# Editing a minibinder against protein NrdI

The target is protein NrdI from Sphingobacterium: MVYFNIIKTPLLMAVYYDTKTGNVRNFIKKLLAMASNMIAININDINEGDVLLPGHLITYTTGSGSVPVTTQYFRERNFQSVLSISASGNKNWGKNFSVSGDILAERYALFLVHKFEMTGFEEDVKKVLKDIFSIEECRSRIL

The starting minibinder is: MSEIERLGIELERLALQFKMLPDHPEQAEDVKAHARELIREAEEALARGPPDPEKARQLREGLAELRRLLAEAERQ

Here is the predicted structure of the unmutated complex.
């Protein structure tokens, strides 16, 4: 981790997200409305070579039940910046519901926080926030 | 980033995952399996004789902590 302390906000938490049809973007809007110490960064806006804080990845599942290519590329190039995974999906896809979260968690030994449908309900947002805060609290004590 | 540095980060990340298990008991078997594999990988890296003694010391410390967490989880 090479992000330096010029911001001086040690409680600032980063969420990295990937979105295609707007479902995850709308989830992120709900998330930010409930938390004031969090920044959300669309991974598609990140330039190669940017220095990233460790943070929490929220992505979607493709219609074919796989990890979005942009999400996989982001994780492979920024492995030290990804602490957890949550995934959106569509229950109409059956076995492929939010399966990108399961794939990423197994492939990269990532902690799976939550799988939610579409834009998520308030309880999905609360679950993700609770677990993100818990991870960050544990991380600050260990580090 | 070197292999030793990467493994150190991954050990710390898995240690965090063990701390999260009380709220996520369904992930316990997966976290234990990932820890066993990472421990093996870290042991192999140390056996190759890493060039940076300080980073090797830090990796050994992380490895010892993860072994402790795994052993505790296996007694559950």
């Amino acid at each position: 981790m090479v992000y330096f302390n010029i911001i001086k906000t040690p409680l600032l938490m980063a969420v990295y997200y990937d979105t295609k049809t707007g479902n995850v973007r709308n989830f992120i809007k709900k998330l930010l409305a409930m938390a004031s110490n969090m920044i959300a960064i669309n991974i598609n806006d990140i330039n190669e070579g940017d220095v990233l804080l460790p943070g929490h990845l929220i992505t979607y599942t493709t219609g074919s039940g796989s990890v979005p290519v942009t999400t996989q590329y982001f994780r492979e190039r920024n492995f030290q910046s990804v602490l957890s995974i949550s995934a959106s999906g569509n229950k109409n896809w059956g076995k492929n519901f939010s399966v990108s979260g399961d794939i990423l968690a197994e492939r990269y030994a990532l902690f799976l926080v939550h799988k939610f449908e579409m834009t998520g309900f308030e309880e999905d947002v609360k679950k993700v926030l609770k677990d993100i805060f818990s991870i960050e609290e544990c991380r600050s004590r260990i580090l | 980033m070197s292999e030793i540095e990467r493994l150190g980060i991954e050990l710390e990340r898995l240690a965090l995952q063990f701390k999260m298990l009380p709220d996520h008991p369904e992930q316990a078997e997966d976290v234990k399996a990932h820890a066993r594999e990472l421990i093996r990988e870290a042991e192999e890296a140390l056996a190759r004789g890493p060039p940076d003694p300080e980073k090797a010391r830090q990796l050994r410390e992380g490895l010892a902590e993860l072994r402790r967490l795994l052993a505790e989880a296996e007694r559950q």

Every structure and binding outcome here is predicted from modelled complexes, not measured.

## Round 1: position 13

Does predicted binding survive R to I at binder position 13 intact? Yes, and it improves, so this variant becomes the current lead. On helix 1, R13 hydrogen-bonds to the backbone of target V82 and rests against L83. Isoleucine only grazes target F79, Q80, V82 and L83, while binder E10 gains contact with F79. A compact, uncharged side chain may suit this largely nonpolar patch better.

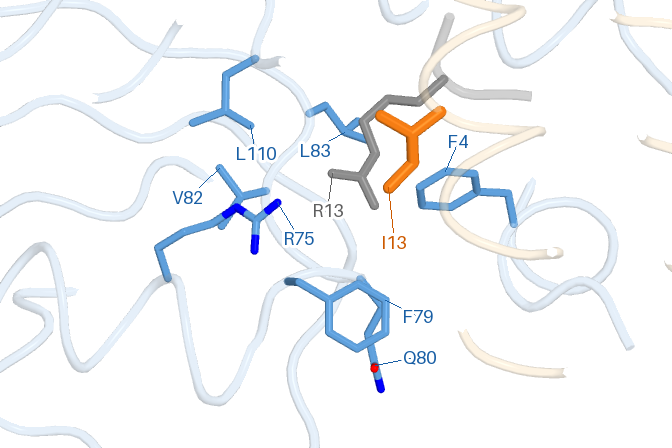
R (gray) to I (orange) at position 13, with target residues including F79, V82 and L83 in blue. The close-ups each come from a single predicted structure, whose polar contacts are dashed; a bond that most other predictions lack is treated as absent in the text.

## Round 2: position 24

How would you describe the impact of H to K at position 24? Strongly negative, the prediction says. This loop histidine lies against target F111 and hydrogen-bonds to D131; with lysine, the binder has no reliable placement. A flexible, charged chain apparently cannot replace the ring, so H24 stays.

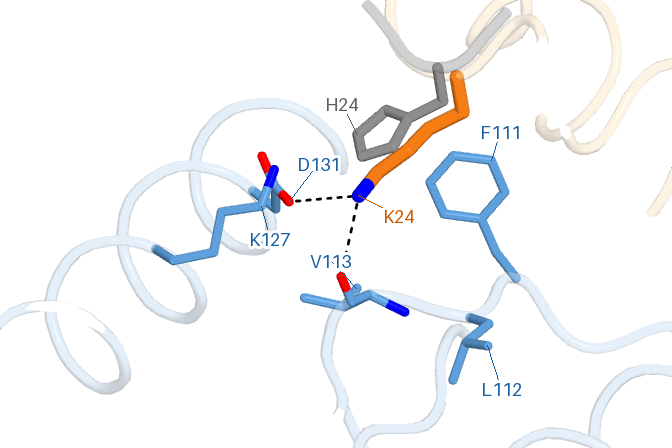
H to K at position 24, with target F111 and D131.

## Round 3: position 9

If we changed I to L at position 9, would binding suffer? Yes, predicted binding would suffer. On helix 1, I9 touches target F79 and Q80, whereas leucine keeps only F79. Both are hydrophobic, so the branching probably matters. I9 stays.

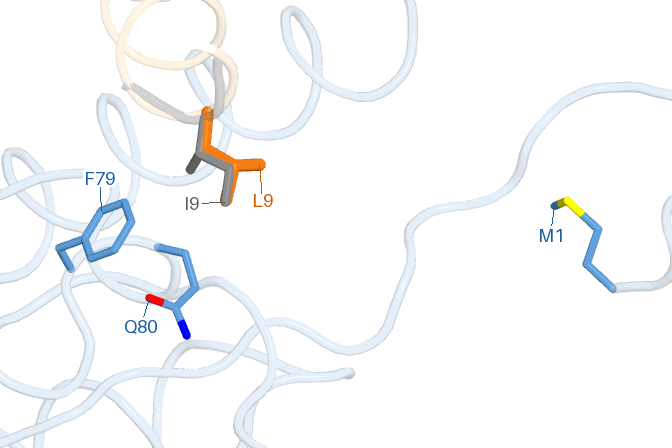
I to L at position 9, with target F79 and Q80.

## Round 4: position 17

Does Q to I at position 17 make the association less stable? Yes, it is predicted to be far less stable. Q17, on helix 1, hydrogen-bonds to the backbone of target A109 and leans on F111. Isoleucine's side chain cannot form that bond, which may explain why no convincing complex emerges. Q17 stays.

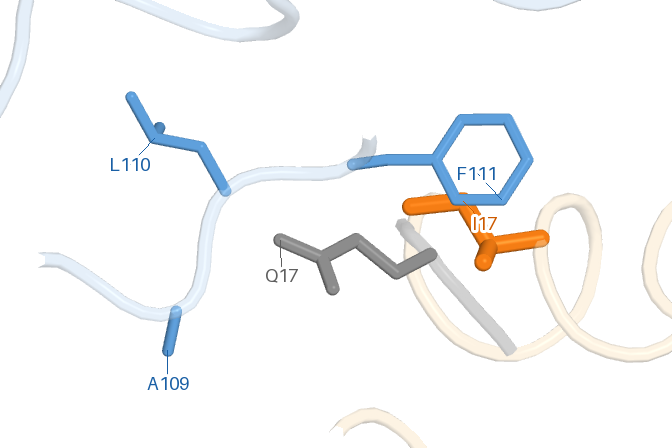
Q to I at position 17, with target A109, L110 and F111.

## Round 5: position 10

In your opinion, does E to N at position 10 push affinity up or down? Down, as computed, so E10 stays. Both side chains reach target F79 from helix 1, and the contacts leave the loss unexplained.

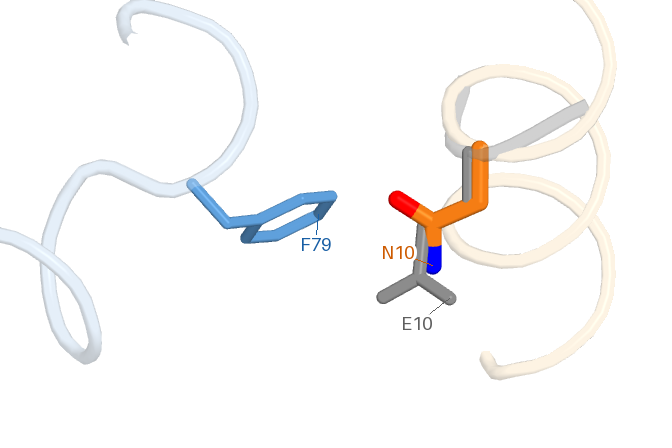
E to N at position 10, with target F79.

## Round 6: position 19

Does modelled binding survive K to P at position 19 intact? Yes, and it improves greatly, so P19 joins the current lead. On helix 1, lysine touches target C138 and I142; proline keeps only C138. Binder M20 gains contact with target D131, and binder D30 comes near the similarly charged target E106. These contacts hardly explain so large a gain. Proline restricts the backbone and might reshape the helix favorably.

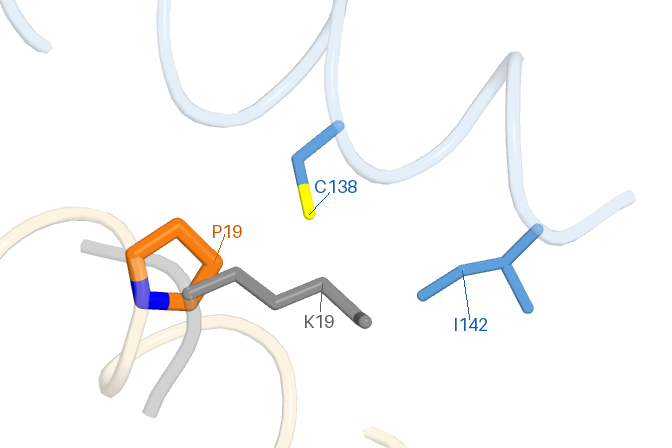
K to P at position 19, with target C138 and I142.

## Round 7: position 27

How would you describe the effect of Q to I at position 27? Strongly negative, by prediction. From helix 2, Q27 nestles against target F111 and L112 and hydrogen-bonds to the L112 backbone. With isoleucine, the binder's placement becomes uncertain, plausibly for want of that bond. Q27 stays.

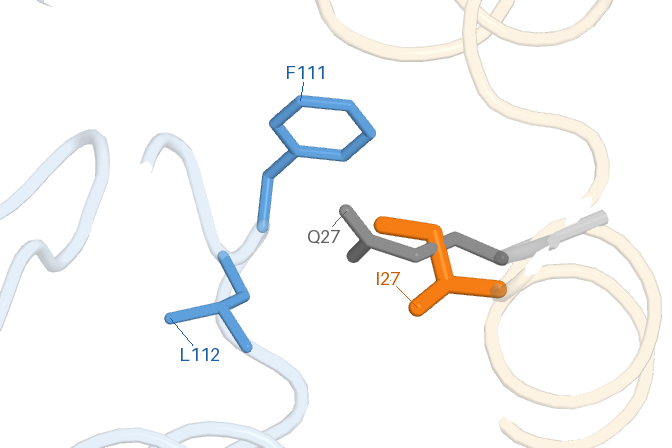
Q to I at position 27, overlaid on the current lead's pose, with target F111 and L112.

## Round 8: position 14

If we changed L to Y at position 14, would binding suffer? Yes, predicted binding would suffer badly, so L14 stays. This helix 1 leucine just brushes target A109, while tyrosine presses on A109 and L110. Binder Q17 switches its hydrogen bond from the backbone of target A109 to that of L83, and binder Q27 loses target F111. The added bulk seems to displace useful contacts.

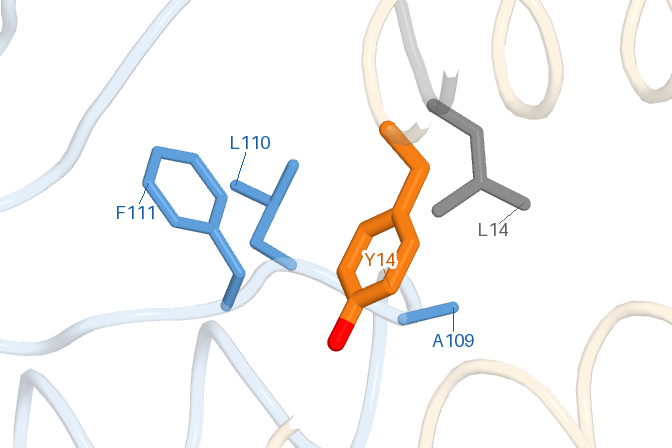
L to Y at position 14, with target A109, L110 and F111.

## Round 9: position 27

Does Q to E at position 27 destabilize the association? Yes, severely in the prediction, and no dependable complex remains. Glutamate has nearly glutamine's shape, but it is charged and cannot donate a hydrogen bond. This suggests that the backbone of target L112 needs a donor. Q27 stays.

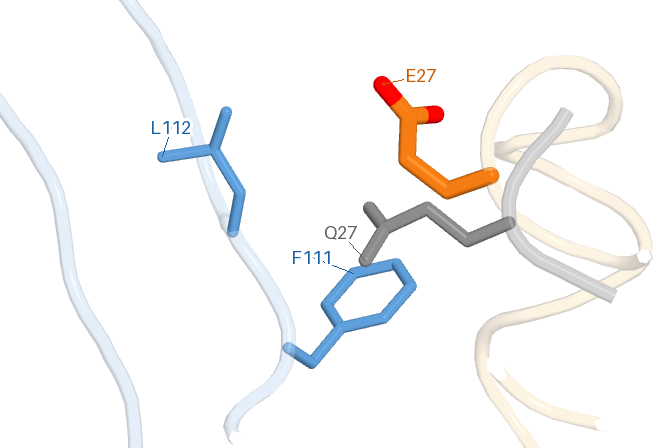
Q to E at position 27, with target F111 and L112.

## Round 10: positions 1, 10 and 27

Which way would you expect M to Y at position 1, E to W at position 10 and Q to F at position 27 to push affinity? Far down, as computed, so none is kept. Binder M1, in a loop, and E10 touch target F79, while Q27 bonds to target L112. The aromatic trio leaves the binder without a credible placement. Losing Q27 could be enough, but its effect is not isolated here.

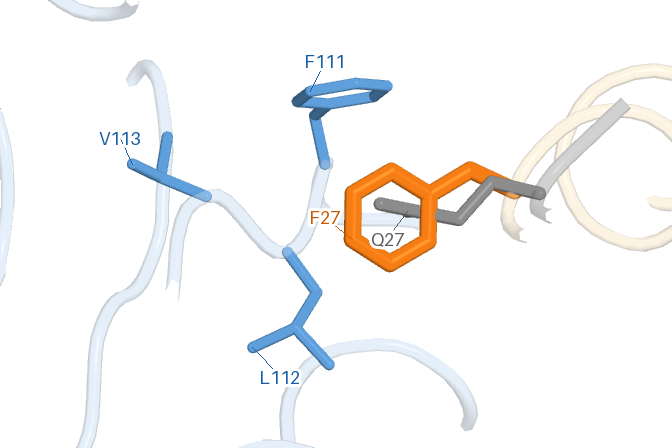
Q to F at position 27, overlaid on the current lead's pose, with target F111, L112 and V113.

## Round 11: positions 9, 19 and 23

Does binding survive I to Q at position 9, P to Y at position 19 and D to Y at position 23 intact? No, predicted binding weakens sharply. On helix 1, I9 touches target F79 and Q80, P19 meets target C138, and D23 forms a salt bridge with target K130. The variant cannot be placed reliably, and no single edit can be blamed. The current lead stands.

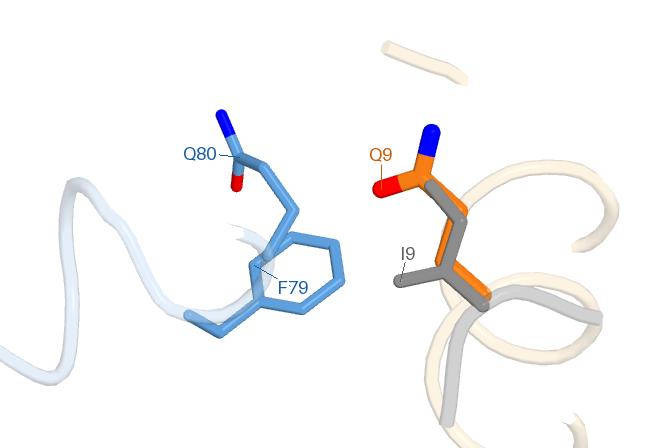
I to Q at position 9, with target F79 and Q80.

## Round 12: position 31

How would you describe the impact of V to F at position 31? Strongly negative in the model, so V31 stays. From helix 2, valine skims target F111, while phenylalanine finds no lasting contact. Binder Q17 again trades the backbone of target A109 for that of L83, and binder M20 loses target S134. As in round 8, a large ring may unsettle its neighbors.

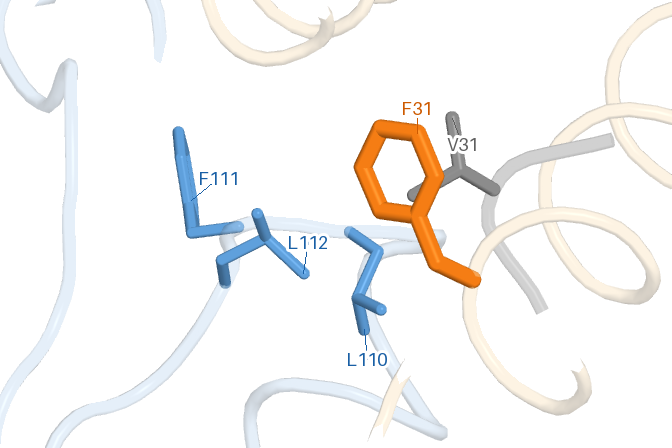
V to F at position 31, with target L110, F111 and L112.

## Round 13: positions 16, 30 and 38

If we changed L to I at position 16, D to R at position 30 and L to P at position 38, would binding suffer? No, predicted binding would improve, and all three enter the current lead.

On helix 1, position 16 keeps target R139 and exchanges C138 for L83 and I135. On helix 2, R30 lies against target A105 and E106, probably relieving the repulsion between binder D30 and that glutamate. Position 38, also on helix 2, has no stable target contact either way. Binder Q17 and H34 gain hydrogen bonds to the backbones of target F111 and E106 respectively, while binder I13 loses target Q80 and L83. The credit cannot be divided among the edits.

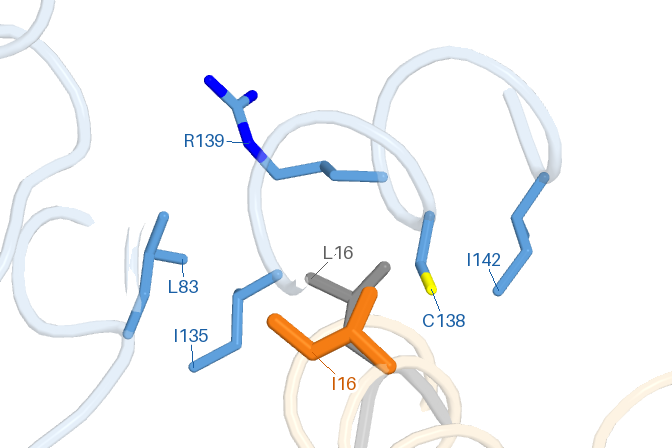
L to I at position 16, with target L83, I135, C138 and R139.

## Round 14: positions 6, 24 and 30

Do R to Y at position 6, H to Y at position 24 and R to Y at position 30 make the association less stable? Yes, far less stable as modelled, so none is kept. Beforehand, R6 on helix 1 touches target F79, H24 engages target F111 and D131, and R30 meets target A105 and E106. Afterward, no trustworthy arrangement appears. Round 2 makes the loss of H24 a suspect, though any of the three could contribute.

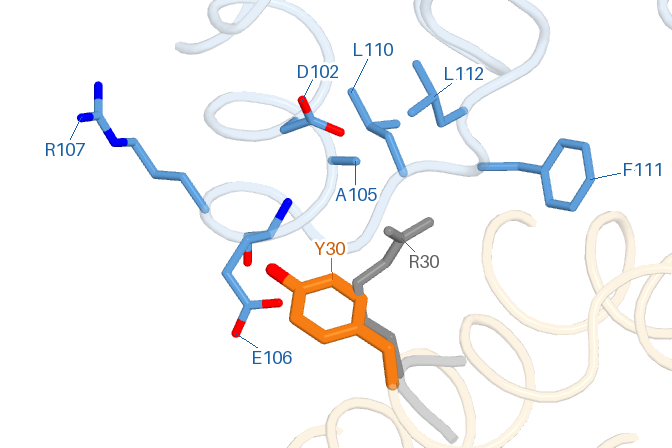
R to Y at position 30, overlaid on the current lead's pose, with target A105 and E106.

## Round 15: position 34

Would you say H to N at position 34 pushes predicted affinity up or down? Neither direction, it seems. H34, on helix 2, touches target E106 and A109 and hydrogen-bonds to the E106 backbone. Asparagine keeps only A109, suggesting that this bond adds little. The current lead retains H34.

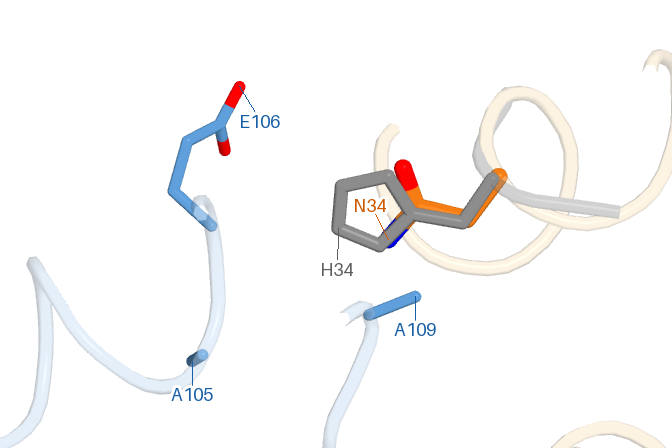
H to N at position 34, with target A105, E106 and A109.

## Round 16: positions 16, 20 and 27

Does binding survive I to D at position 16, M to L at position 20 and Q to I at position 27 intact? No, it is predicted to weaken greatly, and the current lead stands. I16 touches target L83, I135 and R139, and M20, also on helix 1, spans target F111, D131, S134 and I135. The variant has no settled placement. Aspartate may suit its nonpolar neighbors poorly, but isoleucine at 27 is already damaging alone, so the other edits cannot be judged.

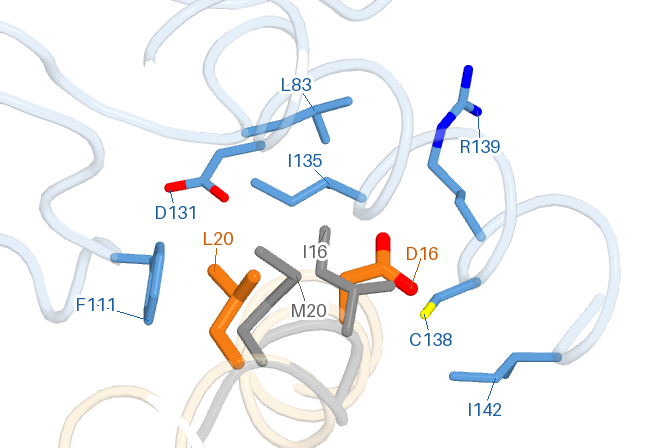
M to L at position 20 and I to D at position 16, overlaid on the current lead's pose, with target L83, F111, I135 and R139.

## Round 17: position 12

How would you describe the impact of E to I at position 12 on predicted binding? Negligible, most likely. On helix 1, glutamate scarcely reaches target R139, while isoleucine rests on L143, the target's last residue. The new hydrophobic contact brings no evident benefit, so E12 stays.

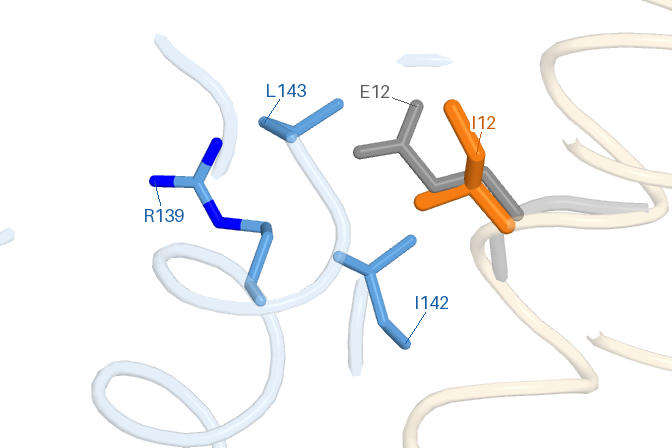
E to I at position 12, with target R139, I142 and L143.

## What the predictions favor

The best design comes from round 13 and is predicted to bind far better than the start, with a confidently modelled interface. It carries I13, I16, P19, R30 and P38.

Its sequence is: MSEIERLGIELEILAIQFPMLPDHPEQAERVKAHAREPIREAEEALARGPPDPEKARQLREGLAELRRLLAEAERQ

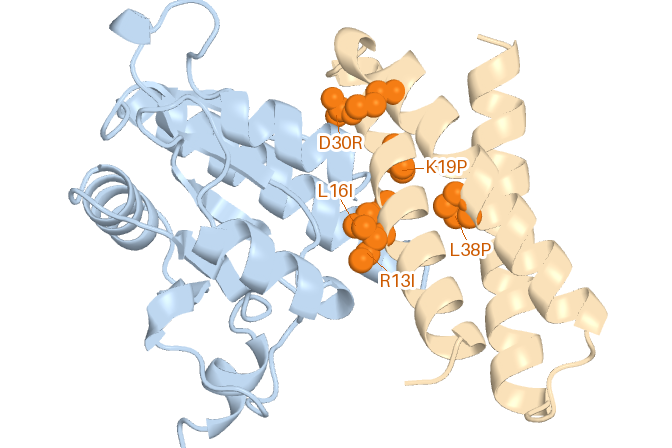
The final complex, with the target pale blue, the binder pale orange and side chains that differ from the start as orange spheres.

The predictions favor precise hydrogen bonding around target F111: glutamines at binder positions 17 and 27 to engage the target's backbone, and histidine at 24 to reach target D131. Nonpolar binder residues complete this surface, with I9 on target F79 and Q80, and I16 and M20 against target I135. They also favor isoleucine over arginine at binder position 13, proline over lysine at 19, and glutamate over asparagine at 10. Binder R30 appears to suit target E106, although it, I16 and P38 are supported only as a group. Binder positions 12 and 34 tolerate the edits tried.

The predictions argue against replacing binder Q17, H24 or Q27, changing the branching at position 9, or crowding positions 14 and 31 with aromatic rings.